Client: The target is a septal ring lytic transglycosylase RlpA family protein from Solirubrobacterales, possibly one domain of it, with this sequence: MSRERGAVRVGQDASYAGRVAGAPRDLRVRLELRRDGRWRTVDRDVVSRGGRFHLEADVNRTGYALARVRVVNSSTVKGDSERVARVHGFRAAYASYYGPGLYGGALACGGRLSPGTIGVAHKTLPCGTRLTFRVGNRQVRARVIDRGPYVGGREFDLTSATRNALGFGDVGTVLVDR
The starting minibinder, and so the first incumbent, is: MKYKLIELEDDGTQIISEHDDLREALEDALEDFDLDLDVEPLLAYFEFGEVDYNFDSEDEREAFIELISLIKIKKV
Everything said here about structure and binding is inferred by computation; none of it has been observed in an experiment.

Client: The first mutant is T13K/F33Y, with one swap in the binder's second strand and one in its first helix. Is it an improvement over the incumbent for binding the target?

Consultant: No, it's a predicted step backward, and a large one. In the incumbent, T13 sits against the target's Q139 and F33 against its R86. K13 instead comes near R134, another positive charge. Y33 looks good on its own: it reaches Y64, L66 and R86, and hydrogen-bonds to R86. But the whole pose shifts, and the binder's E9 loses its packing on A85 and R86 and its hydrogen bond to R86's backbone, picking up H88 instead. The like charges at K13 may contribute, but the swaps came together, so neither can be blamed alone. The starting design remains the incumbent.

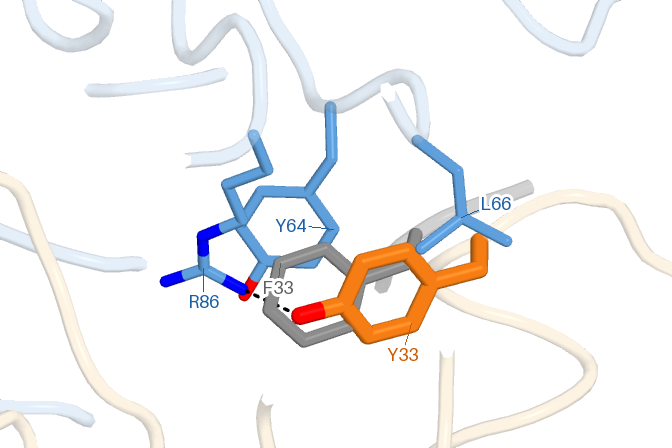
Close-up of F33Y, with the old binder laid onto the new pose: the old side chain is gray, the new one orange, and target residues Y64, L66 and R86 are blue. These views use one predicted model apiece and draw its polar contacts as dashes; the discussion ignores those that don't recur across predictions.

Client: Next is D10I, in the loop after the binder's first strand. Claim: this mutant is a better binder than the incumbent. Agree or disagree?

Consultant: Disagree; it is predicted to bind worse. D10 lies against the target's E4, with E82 also nearby, so an acid here faces two others. I10 removes that repulsion and moves onto R83 and V84, yet the ranking still falls. One likely reason is that isoleucine's side chain is purely hydrophobic and can offer no polar partner to these charged neighbors. The incumbent keeps D10.

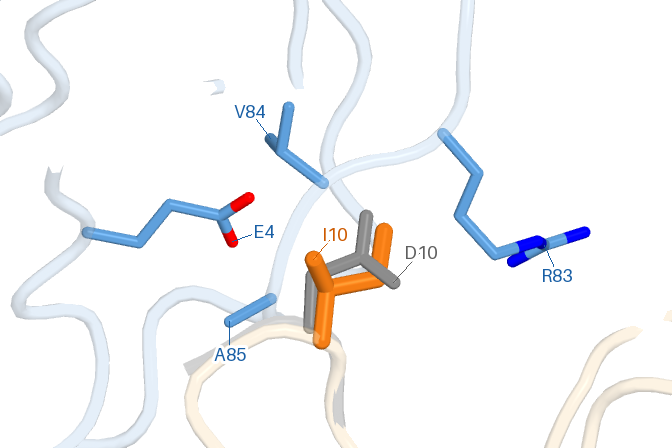
Close-up of D10I, with target residues E4, R83, V84 and A85.

Client: E66D keeps the charge but shortens the side chain, in the binder's third helix. Is it correct to say that this mutant outperforms the incumbent in binding the target?

Consultant: Incorrect; it is predicted to underperform by a wide margin. E66 forms a salt bridge with the target's R83, and D66 still forms it. What disappears lies elsewhere: D10 no longer touches E4, and T13 no longer touches Q139. Aspartate's shorter reach may make the bridge harder to hold without disturbing the rest, but the contacts don't really explain so large a drop. E66 stays.

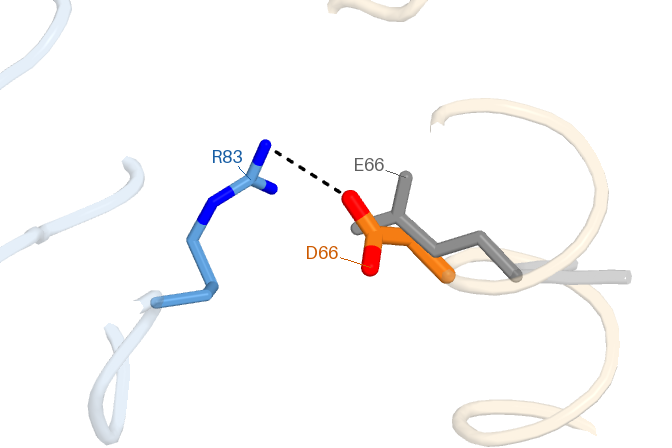
Close-up of E66D, with target residue R83.

Client: What about E66R, which reverses the charge at that same position? Is it an improvement over the incumbent?

Consultant: No, it's a step backward in the predictions. The salt bridge with R83 is gone. R66 still lies against R83, but now two positive charges meet, which probably costs binding. Two neighboring contacts vanish as well: F33 with R86, and L70 with R83. The incumbent is unchanged.

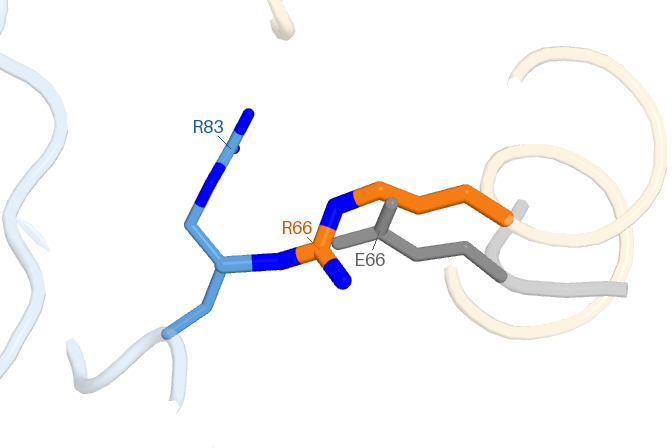
Close-up of E66R, with target residue R83.

Client: Now E9P, in the binder's first strand. Claim: this mutant is a better binder than the incumbent. Agree or disagree?

Consultant: Disagree; it is modelled as binding far worse. E9 does several jobs at once: it packs on A85 and R86, forms a salt bridge with R86, and hydrogen-bonds to R86's backbone. P9 has no lasting contact with the target. The binder's E31 gains a salt bridge with R130, while D10 loses E4 and T13 loses Q139. The likeliest reason for the fall is that proline's side chain has no charge to offer R86. E9 stays.

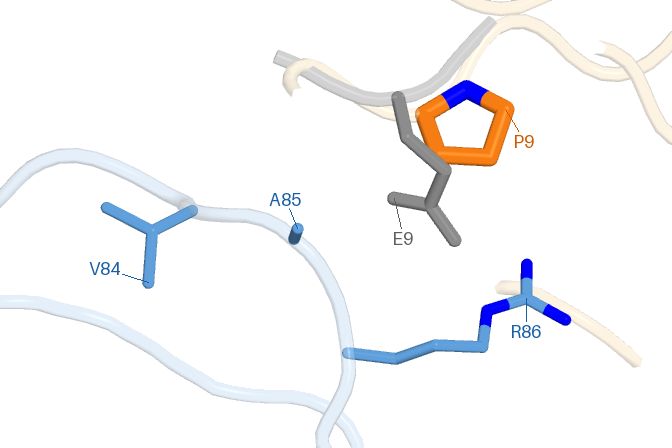
Close-up of E9P, with target residues V84, A85 and R86.

Client: E9W/E24Q puts a large aromatic at position 9 and also changes a residue in the first helix. Is it correct to say that this mutant outperforms the incumbent?

Consultant: Incorrect; it is predicted to underperform badly. E9 makes the contacts with A85 and R86 just described, whereas E24 only grazes the target's R143. For the mutant, the model can't settle on a reliable placement, so any new contacts of W9 or Q24 shouldn't be read closely. Losing the negative charge opposite R86 is a plausible cause, though the paired swaps leave the blame unassigned. Neither is kept.

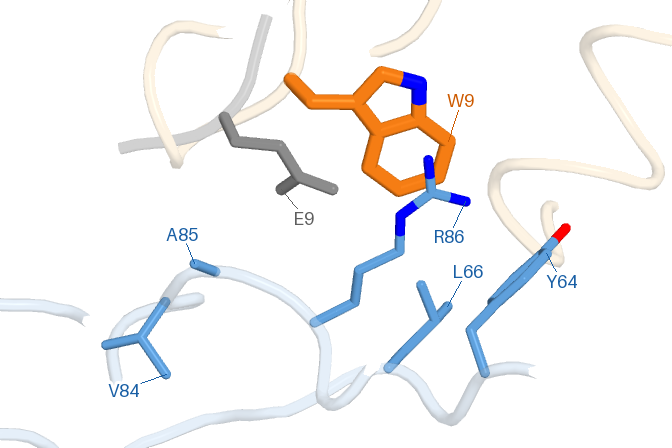
Close-up of E9W, with target residues Y64, L66, V84, A85 and R86.

Client: E9Q is a gentler test, close in size to glutamate but uncharged. Is it an improvement over the incumbent?

Consultant: No, it's a predicted step backward, though not among the large ones. Q9 still packs on R86, but the salt bridge, the hydrogen bond to R86's backbone and the contact with A85 are all lost. D10 also lets go of E4, and T13 of Q139. As this swap stands alone and barely alters size, it suggests that the charge at position 9 matters in itself. The incumbent keeps E9.

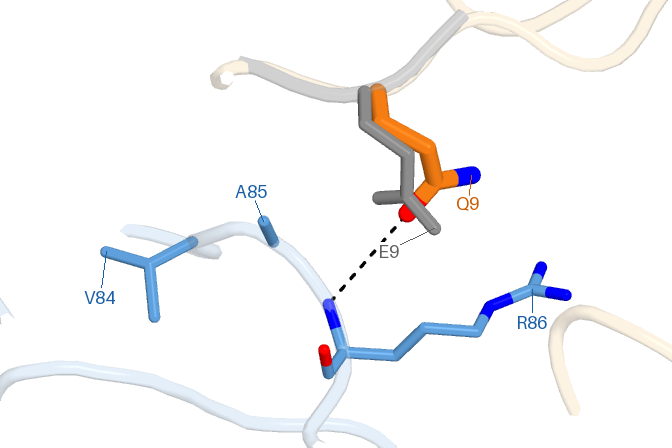
Close-up of E9Q, with target residues V84, A85 and R86.

Client: And E9R/E24L, with a positive charge at position 9 and a hydrophobic residue at 24? Claim: this mutant is a better binder than the incumbent. Agree or disagree?

Consultant: Disagree; it is predicted to bind much worse. Again the model offers no placement worth trusting, so the new contacts can't be interpreted. What is given up is clear: E9's salt bridge, packing and hydrogen bond at R86, and E24's light touch on R143. An arginine facing R86 would probably be repelled, but L24 came along with it, so the cause isn't isolated. The starting design is still the incumbent.

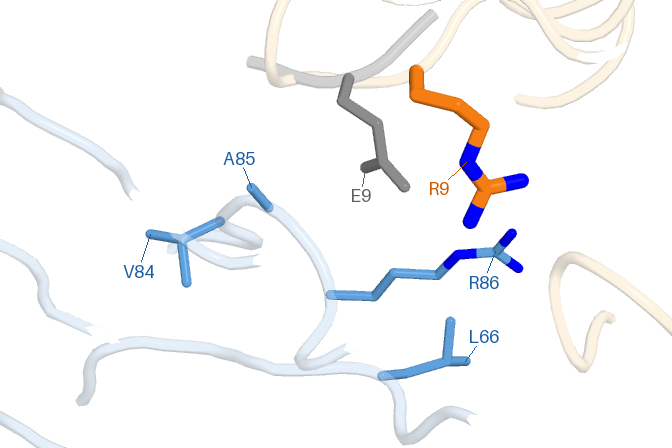
Close-up of E9R, with target residues L66, V84, A85 and R86.

Client: E18Q removes a charge at the end of the binder's second strand. Is it correct to say that this mutant outperforms the incumbent?

Consultant: Correct; it is predicted to outperform it. E18 rests against the target's I118. Q18 keeps that contact and adds a hydrogen bond to the backbone of G116. Elsewhere, D10 gains contact with V84, while F33 loses R86. The site next to I118 offers no positive partner for an acid, so a neutral polar side chain probably suits it better. E18Q is carried forward, and the mutant becomes the incumbent.

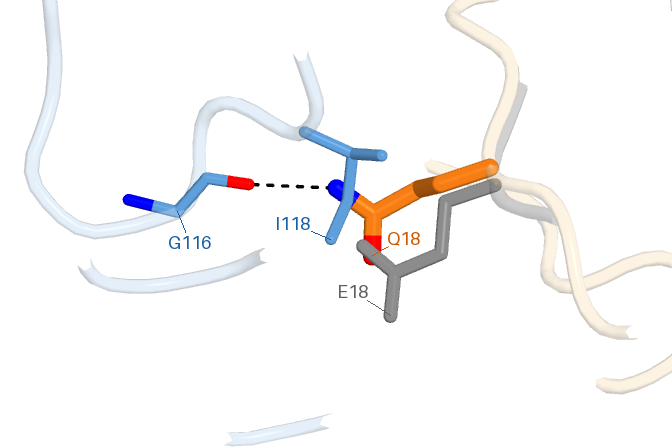
Close-up of E18Q, with target residues G116 and I118.

Client: On that new background, E62R reverses a charge in the third helix. Is it an improvement over the incumbent?

Consultant: No, it's predicted to be on par. Neither E62 nor R62 has a lasting contact with the target, which fits the flat result: even a full charge reversal seems to matter little this far from the interface. The swap isn't carried forward.

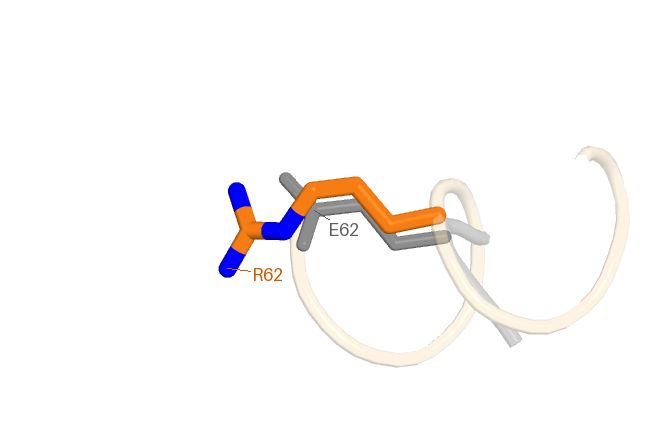
Close-up of E62R, where no target residue is close enough to be drawn.

Client: E7F is in the first strand, two residues before E9. Claim: this mutant is a better binder than the incumbent. Agree or disagree?

Consultant: Disagree; it is predicted to bind far worse. E7 bridges two target arginines, R86 and R141. F7 only brushes against them. Other binder acids partly rearrange: D28 picks up R141, and D32 picks up R86 but drops R130, while D10 loses V84. That evidently doesn't compensate, probably because an uncharged ring can't replace an acid between two arginines. E7 stays.

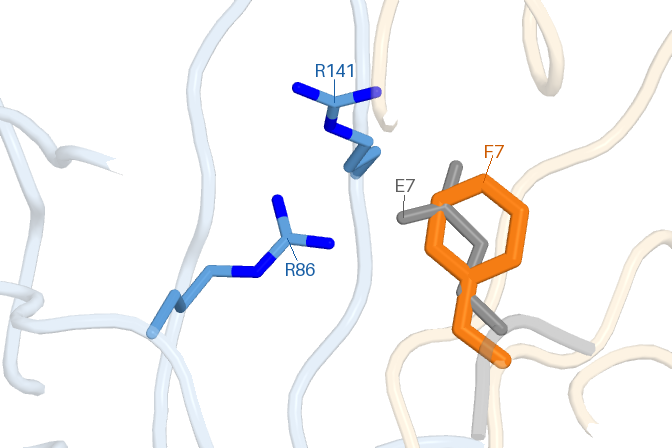
Close-up of E7F, with target residues R86 and R141.

Client: E24S tests position 24 by itself. Is it correct to say that this mutant outperforms the incumbent?

Consultant: Incorrect; predicted performance is on par. In the current incumbent E24 forms a salt bridge with R143, and S24 loses it without making a lasting contact of its own. F33 regains R86 in exchange, which may help to balance the loss. This particular salt bridge looks dispensable. E24 is retained.

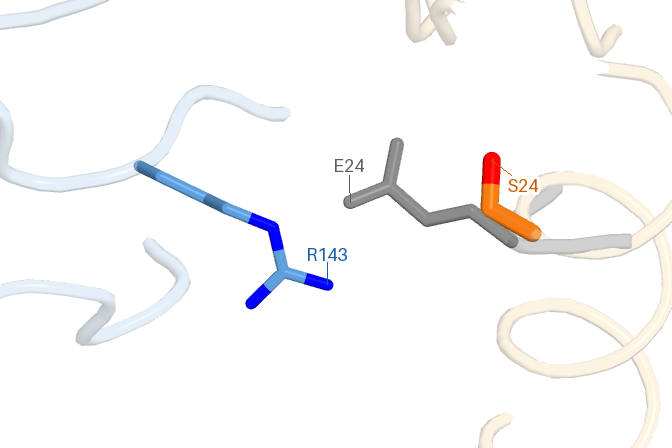
Close-up of E24S, with target residue R143.

Client: F33A trims the aromatic in the first helix down to a methyl group. Is it an improvement over the incumbent?

Consultant: No, it's a step backward by prediction. F33 only lightly touches L66, R83 and R86 here. With A33, that residue's backbone hydrogen-bonds to R83, and new hydrogen bonds link G12 and Q14 to the target's N137, and T13 to R134. Against those gains, E7 loses its salt bridge with R86, D10 loses V84, and D28 loses its packing on R130. Removing the bulky ring may let the binder settle differently, at the expense of its charge pairing. F33 stays.

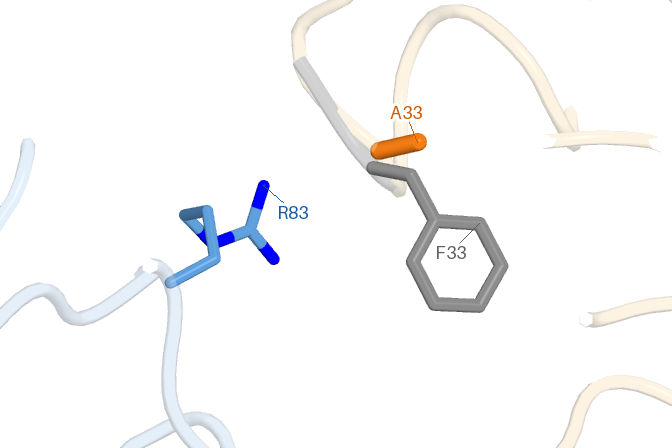
Close-up of F33A, with the old binder laid onto the new pose and target residue R83.

Client: I68T makes a third-helix residue more polar. Claim: this mutant is a better binder than the incumbent. Agree or disagree?

Consultant: Disagree; it's predicted to be about equal. Neither I68 nor T68 has a lasting contact with the target, so the interface gives little reason to expect a change. The incumbent keeps I68.

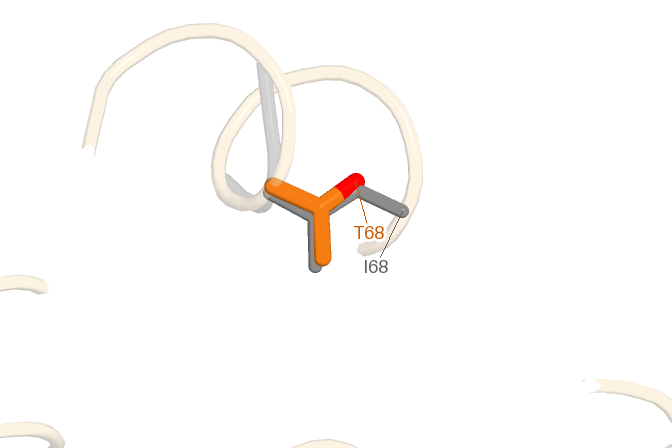
Close-up of I68T, where no target residue is close enough to be drawn.

Client: D10S/D34E changes two loop residues, one after the first strand and one after the first helix. Is it correct to say that this mutant outperforms the incumbent?

Consultant: Correct; it is predicted to outperform it. D10 touches E4 and V84 but sits close to the negative charges of E4 and E82. S10 hydrogen-bonds to E4 and to the backbone of A85. At the other site, E34 keeps D34's salt bridge with R34 and adds packing on L66. Swapping an acid for a small polar residue beside E4 probably helps, but the gain belongs to the pair, since neither swap was tried alone. Both are carried forward.

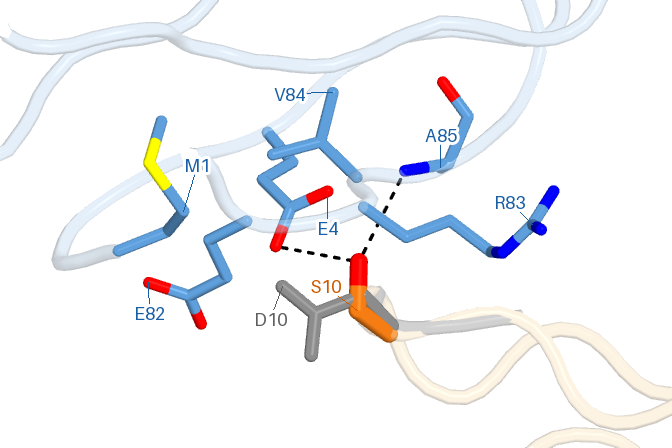
Close-up of D10S, with target residues M1, E4, E82, R83, V84 and A85.

Client: Which design finishes as the overall best, and what does it contain?

Consultant: The last mutant does. It is the starting design plus E18Q, D10S and D34E, and it is predicted to bind better than the start: MKYKLIELESDGTQIISQHDDLREALEDALEDFELDLDVEPLLAYFEFGEVDYNFDSEDEREAFIELISLIKIKKV

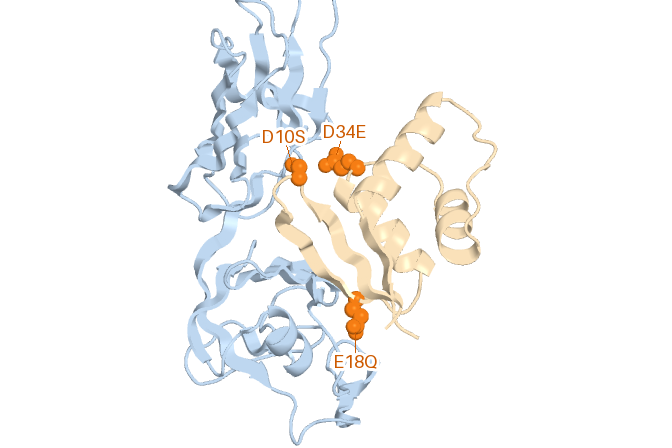
The whole final complex, with the target in pale blue, the binder in pale orange, and the side chains that differ from the start as orange spheres.

Client: So what does this target want from a binder?

Consultant: Above all, the predictions favor acids facing its arginines. E9, against R86, is the most thoroughly tested: proline and glutamine each lose ground alone, and tryptophan and arginine do so alongside changes at 24. E7, between R86 and R141, doesn't tolerate phenylalanine. At 66, facing R83, glutamate is favored over both arginine and the shorter aspartate, so length seems to count as well as charge. D28 and D32 pair with R130, R141 and R143 in the final model, but were never tested directly.

Acids aren't wanted everywhere. Near G116 and I118, glutamine at 18 is favored over glutamate. Beside E4 and E82, serine at 10 looks promising and isoleucine does not, though serine's benefit is tied up with D34E. Position 33 favors a phenylalanine over alanine; tyrosine was tried only with T13K, so it remains unresolved.

What to avoid is losing the acids at 7, 9 and 66, or placing positive charge against R83. Lysine near R134 is also suspect, though less certainly. Positions 62 and 68 appear to have little influence, and serine is tolerated at 24, so changes there promise less than changes at the arginine-facing core.